# Shaping a minibinder for a CARDB domain

The target is a bacterial CARDB domain-containing protein, possibly just one domain of it.

Target sequence: MNLNINSSNQVNCIVNVTEQFGDTPSLDNGASVTVTITNRYGVLLAGESWPVALNNVVGVDGLYSKTFSPLVNLVEGERYRVVFNVTTSGGLLDECTHDAIAIKKEC

Starting binder, 84 residues: MEVEKSLEDLIKILKELLEKVKKADGDIKVEFEDGNVSLYVRKREEDGKYYIFIFVPFGNLSEKELLELHKEFVKAQKEAVKSQ

Folding the sequences together gives this model.
């Protein structure tokens, strides 16, 4: 995955629960979703107050989104870890980690 | 030149990932090759429920594209049983 240097970065998460596949999913609007960005050594990316909360999108059940202002402390070619922490309304605590590389998007 | 997947391609890939998940026993994390989209499914033993997380860590999606993606995921999850 890529972190865009000097441009906006958006993160999204859909939280849903089902008892079996094929049922209508229970989309969770009561979840707490946060994101943290560190380098590969676990050092927090400067310039933000981590963890950052994702907002439940009004009118879209179970969708959480956050658009960051440009993350000016990214180093081109450096590896980062993007960690989602989810607490569902039903009390499930979970964590999801993604590796990312900082790049410049060219016009 | 980098070319990002179209919304249609993303939906197709995630439908394929959901097919793999329905056959699974336990937790599965499947990522698309470039890591732009992840499907994570956790079966919680305490309640027997499936918790499904779809992460789009860095998609430059418009609001319209996010709504379409969400709609298609809900539809695909519901339809996963019919392809058995």
């Amino acid at each position: 995955m890529n972190l865009n240097i000097n441009s906006s970065n958006q993160v999204n998460c859909i939280v849903n629960v089902t008892e079996q596949f094929g049922d209508t999913p229970s989309l969770d609007n009561g979840a707490s979703v946060t994101v943290t960005i560190t380098n590969r050594y676990g050092v927090l990316l400067a310039g933000e107050s981590w963890p950052v909360a994702l907002n439940n999108v009004v009118g879209v059940d179970g969708l959480y989104s956050k658009t960051f202002s440009p993350l000016v402390n990214l180093v081109e070619g450096e590896r980062y870890r993007v960690v989602f922490n989810v607490t569902t309304s039903g009390g499930l605590l979970d964590e999801c980690t993604h590796d990312a590389i900082a790049i410049k998007k060219e016009c | 030149m980098e070319v990002e997947k179209s919304l249609e391609d993303l939906i197709k890939i995630l439908k394929e990932l959901l097919e793999k998940v329905k056959k699974a026993d336990g937790d599965i994390k499947v990522e698309f090759e470039d890591g732009n989209v992840s499907l994570y499914v956790r079966k919680r033993e305490e309640d027997g429920k499936y918790y499904i997380f779809i992460f789009v860590p860095f998609g430059n999606l418009s609001e319209k594209e996010l709504l379409e993606l969400h709609k298609e995921f809900v539809k695909a999850q519901k339809e996963a049983v019919k392809s058995q």

The site consists mainly of β-strands. The binder's third strand pairs with the target strand running from N12 to T18, its second strand reaches target L92, D94, C96 and H98, and its second helix lies over target I14 and V60.

All structures and changes in binding here are predicted, not measured. Mutations are always in the binder, and each design is built from and compared with the reference, the best design so far.

## 1. R44N and G59N

Problem: Is the R44N, G59N variant predicted to bind worse than the reference?

Solution: Yes, worse. In the reference, strand residue R44 rests against target L92, while G59 grazes target Q10. The variant has no reliable pose, so neither asparagine can be singled out. The starting design remains the reference.

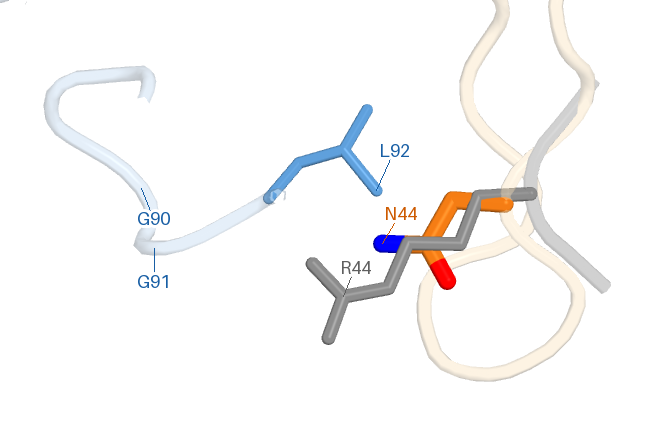
R44N near target G90, G91 and L92, with the old side chain gray, the new one orange and target residues blue. Dashes in these pictures mark polar contacts in a single prediction; some don't hold up in repeat predictions, and the text doesn't count them.

## 2. G35L

Problem: Does G35L give this binder better predicted affinity?

Solution: No, about equal affinity. This loop glycine only brushes target M1, and leucine finds no lasting partner. Neighbouring binder N36 gains a hydrogen bond to the target N2 backbone, without evident benefit. The mutation is dropped.

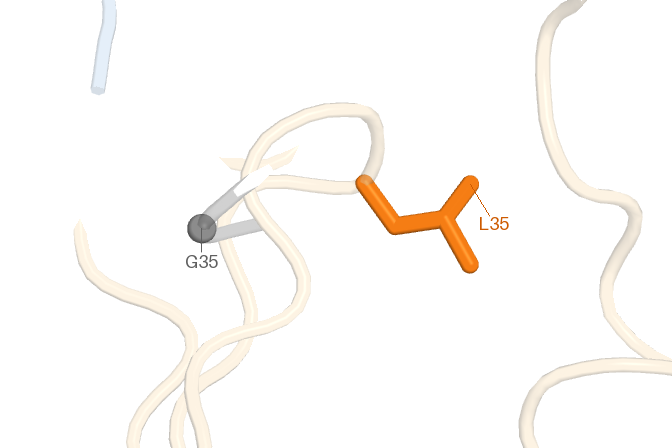
G35L, with the old binder laid onto the new pose and no target residue close enough to draw.

## 3. I54T, F55L, H70Y and V81L

Problem: Predict the outcome of I54T, F55L, H70Y and V81L on complex formation.

Solution: Complex formation is predicted to be favoured. In the second helix, Y70 keeps histidine's contacts with target I14, V60 and the D61 backbone, and its larger ring also reaches target L63. L81 meets target T18 where valine met G22. In the third strand, L55 retains target C13, F84 and C96, while T54 loses isoleucine's backbone pairing with target I14.

Broader helix packing may outweigh that loss, though no mutation is isolated. All four enter the reference.

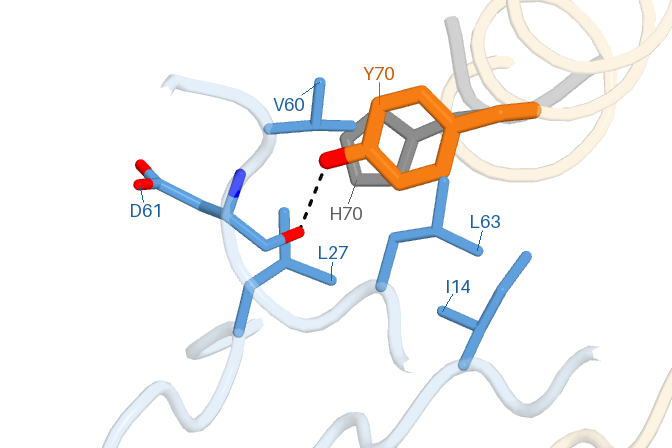
H70Y among target I14, L27, V60, D61 and L63.

## 4. R44I and F53E

Problem: What do R44I and F53E do to the modelled strength of the complex?

Solution: They strengthen it. I44 keeps a hydrophobic contact with target L92, and binder R42 takes over R44's hydrogen bond to the target L93 backbone. E53 surprisingly gives up phenylalanine's contacts with target V15, V86, T88 and L92 and sits near the like-charged target D94.

The third strand also slips by two residues: binder I52 now pairs with target T18, F58 pairs with target N12, and L55 takes over target V15 and V86. This new alignment may explain the gain. Both mutations are kept.

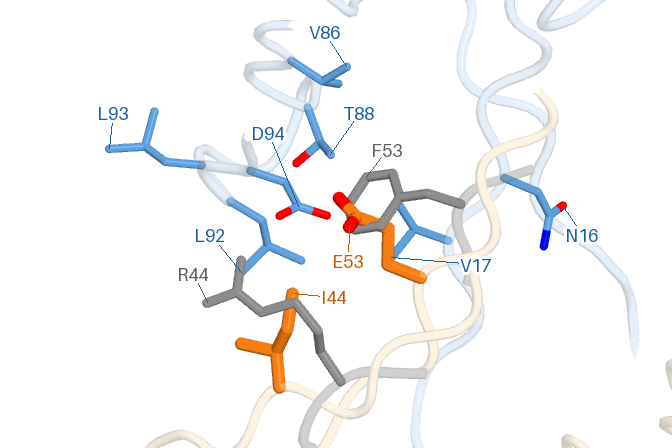
F53E and R44I near target V17, V86, T88, L92, L93 and D94.

## 5. L55F, P57Y, F58Q and Q77E

Problem: What is the expected binding outcome of L55F, P57Y, F58Q and Q77E?

Solution: Probably greatly diminished binding. The pose shifts. F55 leaves target V15 and V86, and Y57 moves from target C13, F84 and H98 toward the target's N-terminus. Q58 loses phenylalanine's backbone pairing with target N12 and its hold on target I14 and L63. E77 still touches target P25. Disrupted strand pairing is a plausible cause, and the reference stands.

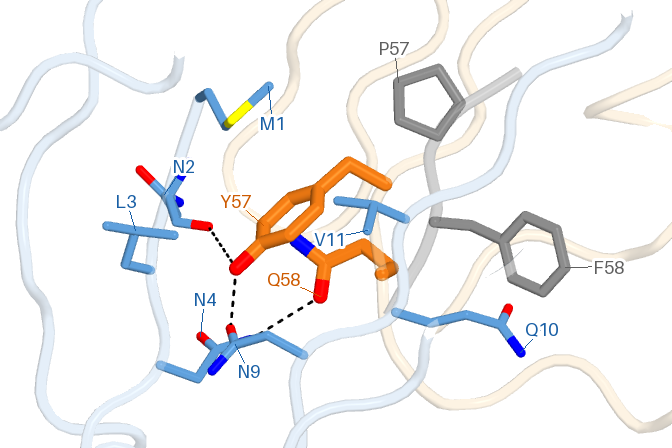
P57Y and F58Q near target M1 to N4 and N9 to V11, with the old binder laid onto the new pose.

## 6. L81M

Problem: If we introduce L81M, should we expect the binder to improve?

Solution: No, expect no meaningful change. Near the end of the second helix, leucine touches target T18, D23, T24 and P25. Methionine keeps only T18, suggesting that the loop contacts contribute little. L81 stays.

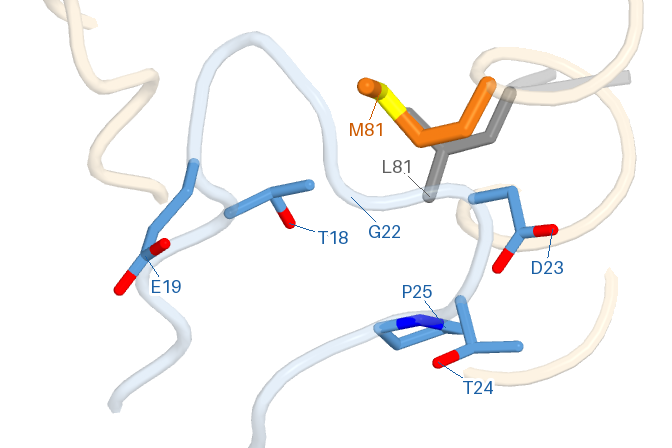
L81M beside target T18 and the loop from G22 to P25.

## 7. Q77D

Problem: Is the Q77D variant predicted to bind worse than the reference?

Solution: No, they're comparable. This helix position trades contact with target P25 for hydrogen bonds to target N16 and S26. Such exposed bonds compete with water, which may limit their value. Q77 stays.

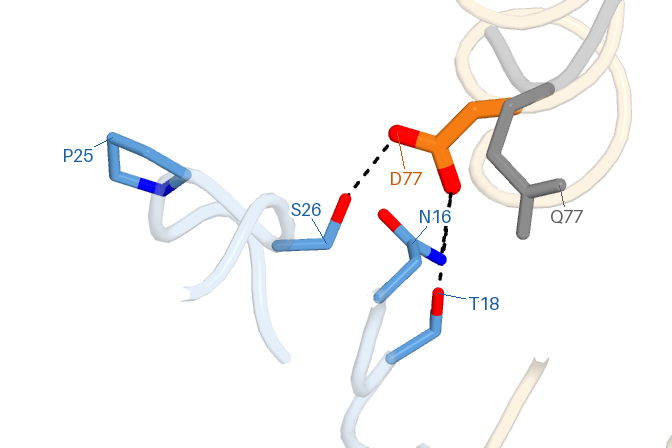
Q77D near target N16, T18, P25 and S26.

## 8. N36R, I52K, F58L and G59S

Problem: Do N36R, I52K, F58L and G59S give better predicted affinity?

Solution: No, far poorer affinity. Loop residue N36 is marginal in the reference, but I52 bonds through its backbone to target T18, and F58 and G59 to target N12. F58 also covers target I14 and L63. The variant cannot be placed with confidence. Disturbing both ends of the paired strand may be responsible, and nothing is kept.

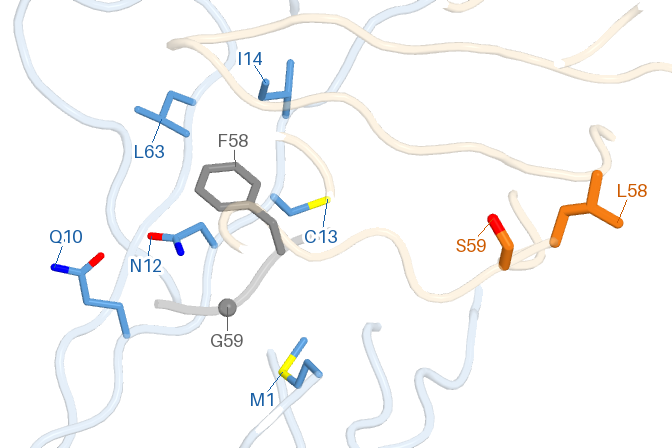
F58L and G59S near target N12, I14 and L63, with the variant laid onto the earlier pose.

## 9. L55V and L61D

Problem: Predict the outcome of L55V and L61D on complex formation.

Solution: Complex formation is predicted to be strongly disfavoured. Leucine at 55 reaches target V15, V86 and D94, whereas the shorter valine touches only target C96. The binder's loop residue 61, formerly skimming target Q10, gains a salt bridge with target K105. Lost hydrophobic packing may outweigh that charge pair. The reference is unchanged.

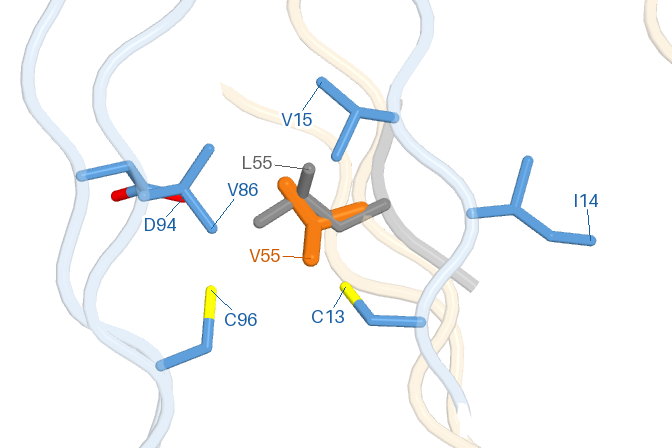
L55V among target C13, V15, V86, D94 and C96.

## 10. Y40W and L55K

Problem: What do Y40W and L55K do to the modelled strength of the complex?

Solution: They weaken it greatly, and no dependable pose emerges. Tryptophan adds bulk where Y40, in the second strand, lies against target C96. Lysine brings a charge to where L55 meets target V15 and V86. Either could be disruptive, and both are discarded.

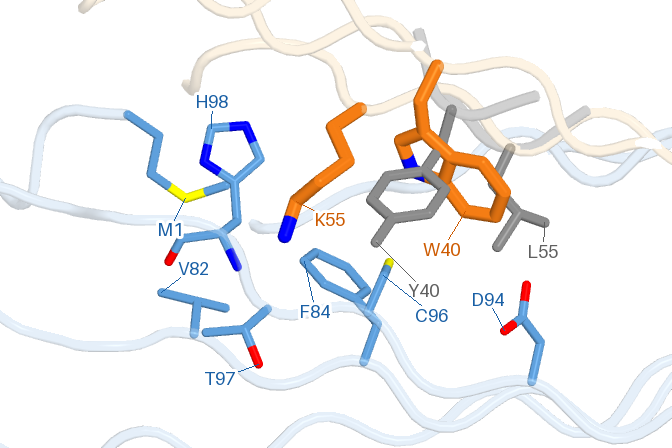
L55K and Y40W near target F84, D94, C96 and H98, with the variant laid onto the earlier pose.

## 11. R42D and Q77G

Problem: What is the expected binding outcome of R42D and Q77G?

Solution: Probably greatly diminished binding. R42 forms a salt bridge with target D94 and bonds to the target L93 backbone, so aspartate would swap attraction for repulsion. Glycine removes the side chain touching target P25 and may loosen the helix. Without a trustworthy pose, these remain inferences. Neither mutation is kept.

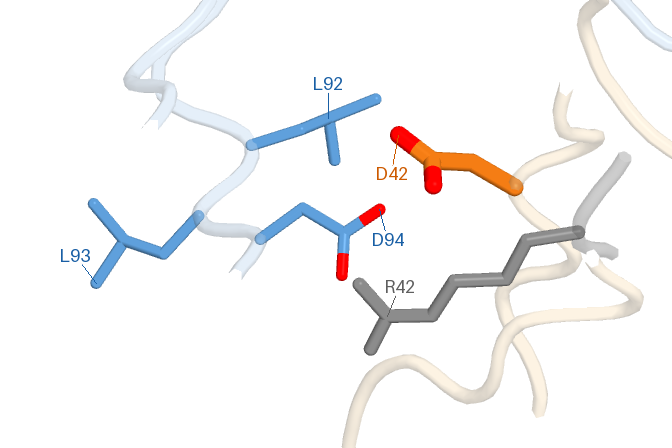
R42D near target L92, L93 and D94, with the variant laid onto the earlier pose.

## 12. L55M and F73W

Problem: If we introduce L55M and F73W, should we expect the binder to improve?

Solution: No, expect a steep decline. M55 keeps target V86 and D94 but exchanges V15 for C96. In the helix, W73 keeps target I14 but loses N16. Leucine's branched shape may fit better, although these modest contact changes hardly explain so large a drop. The reference holds.

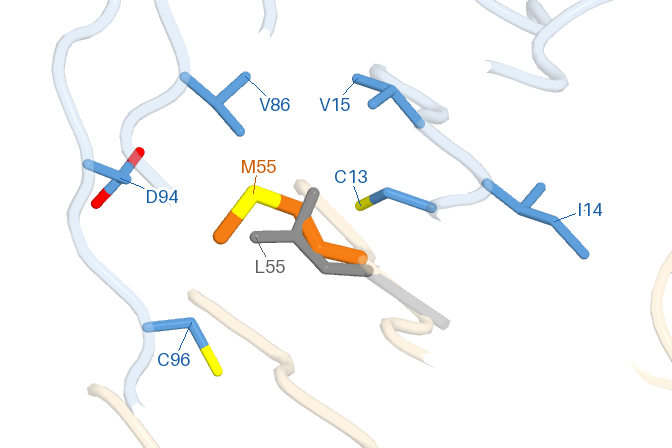
L55M among target C13, V15, V86, D94 and C96.

## 13. P57A

Problem: Is the P57A variant predicted to bind worse than the reference?

Solution: No, it's better. Proline touches target C13, F84 and H98, while alanine keeps only F84, and binder E33 gains contacts with target H98 and D99. Proline lacks a backbone NH and fits poorly within a β-strand, so removing it may ease the strand's geometry. This design becomes the reference.

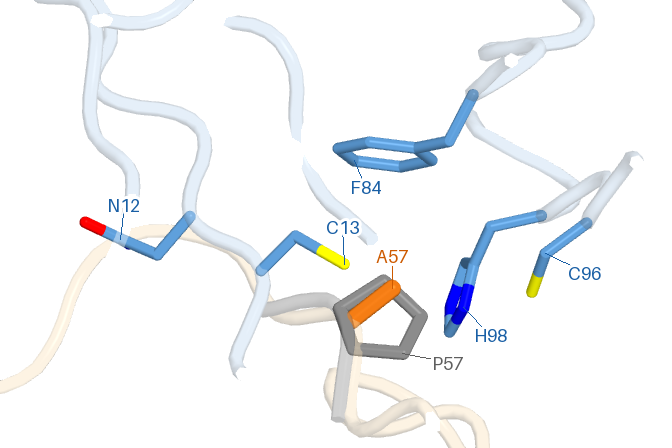
P57A near target C13, F84, C96 and H98.

## 14. A57E and G59V

Problem: Do A57E and G59V give better predicted affinity?

Solution: Yes, better affinity. Glutamate extends beyond target F84 to C13 and C96, and its carboxylate hydrogen-bonds to target H98. V59 trades glycine's backbone bond to target N12 for nonpolar contact with target M1 and V11. Both plausibly fill space along the strand, and they are carried forward together.

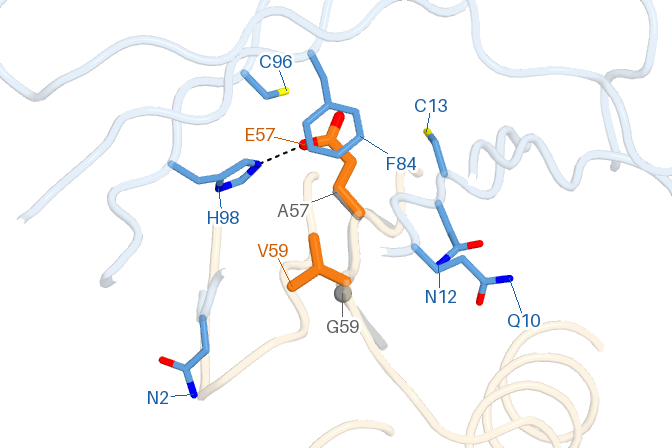
A57E and G59V near target N12, C13, F84, C96 and H98.

## 15. Y51K and L66M

Problem: Predict the outcome of Y51K and L66M on complex formation.

Solution: They are predicted to leave complex formation unaffected. Strand residue 51 meets target V17 and E19 as either tyrosine or lysine, so the ring seems dispensable. Helix residue 66 stays at the fringe of target Q10, N12 and L63. Neither is adopted.

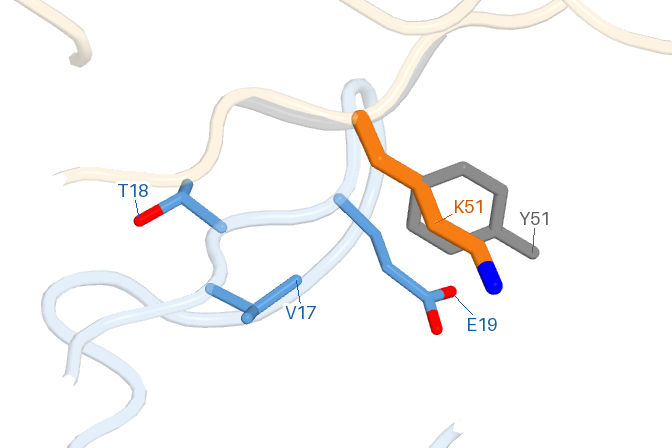
Y51K beside target V17, T18 and E19.

## 16. L66M

Problem: What does L66M alone do to the modelled strength of the complex?

Solution: Nothing notable. Like leucine, methionine only skims target Q10, N12 and L63. Binder Q77 loses the hydrogen bond it makes to target N16 in the reference, at no evident cost. L66 stays.

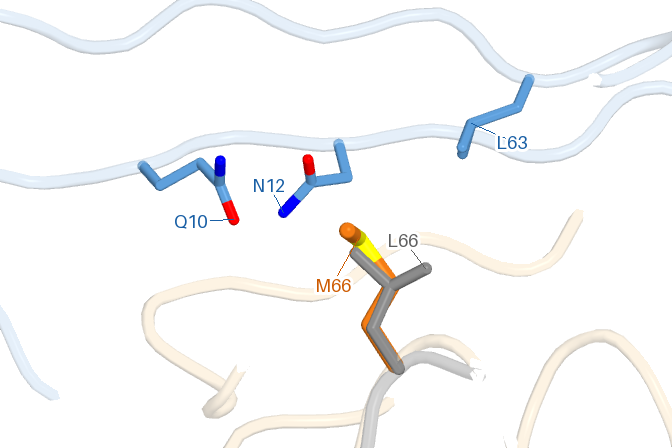
L66M near target Q10, N12 and L63.

## 17. Q77I and K78R

Problem: What is the expected binding outcome of Q77I and K78R?

Solution: Probably unchanged binding. I77 swaps the hydrogen bond to target N16 for contact with target P25, which R78 also reaches where lysine had no steady partner. This stretch of helix appears tolerant, and the reference stands.

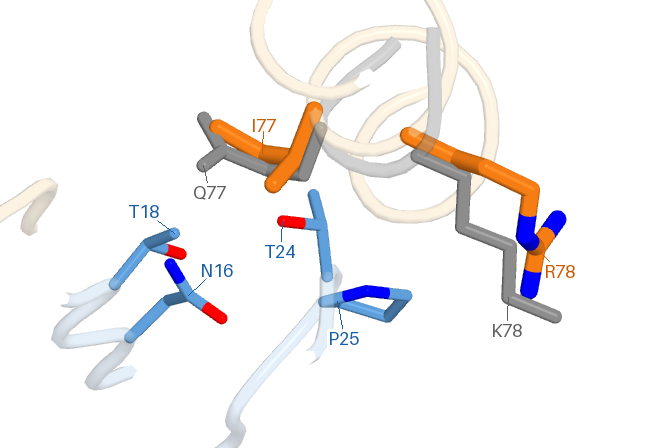
Q77I and K78R near target N16, T18, T24 and P25.

## 18. Y50E and E53R

Problem: If we introduce Y50E and E53R, should we expect the binder to improve?

Solution: No, expect a decline. E50 keeps backbone pairing with target Q20 but loses a further hydrogen bond to it. R53 replaces glutamate's like-charge approach to target D94 with a salt bridge and bonds to the target L93 backbone. Binder R42 loses those very interactions, so the arginines may be competing. Both mutations are dropped.

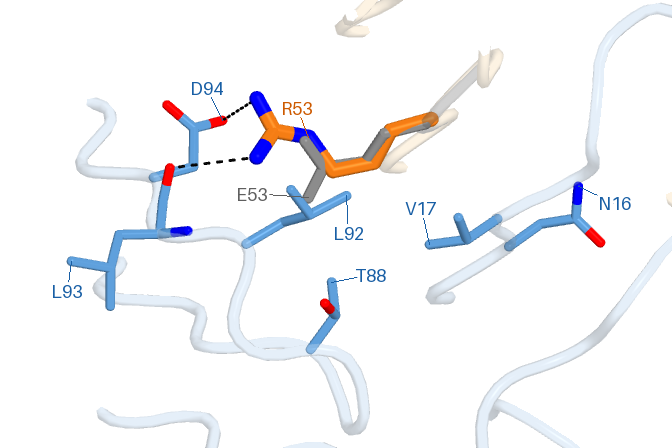
E53R near target V17, L92, L93 and D94.

## What this target wants

Design 14 is the best overall, with a confidently modelled interface and far better predicted binding than the start. It carries R44I, F53E, I54T, F55L, P57E, G59V, H70Y and V81L.

Final sequence: MEVEKSLEDLIKILKELLEKVKKADGDIKVEFEDGNVSLYVRKIEEDGKYYIETLVEFVNLSEKELLELYKEFVKAQKEALKSQ

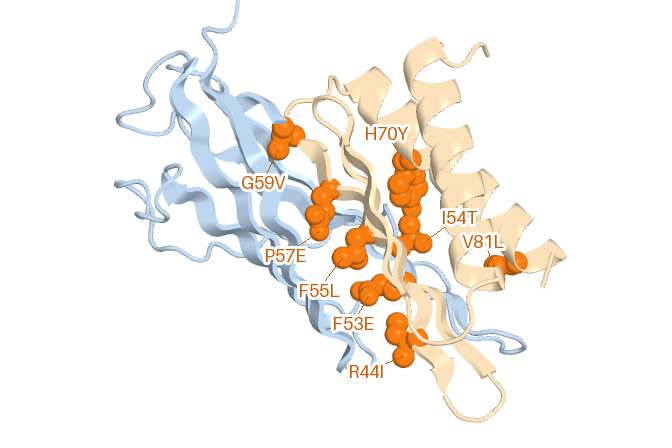
The final complex, with the target pale blue, the binder pale orange and side chains that differ from the start as orange spheres.

The predictions favour a binder strand, residues 50 to 58, paired along target Q20 to N12. Along it they favour leucine at 55 against target V15 and V86, phenylalanine at 58 over target I14 and L63, glutamate at 57 reaching target H98, and valine at 59 against target M1 and V11.

Beside that strand, the favoured design has arginine at 42 for target D94, tyrosine at 40 over target C96 and isoleucine at 44 on target L92. Aromatic residues at 70 and 73 cover target I14. Binder positions 51, 66, 77, 78 and 81 tolerate at least some change.

The predictions argue against proline at 57 and, less directly, against replacing L55 or F58, reversing the charge at 42, or adding a rival arginine at 53. Only the proline's replacement is tested alone, so the other cautions rest on combined mutations.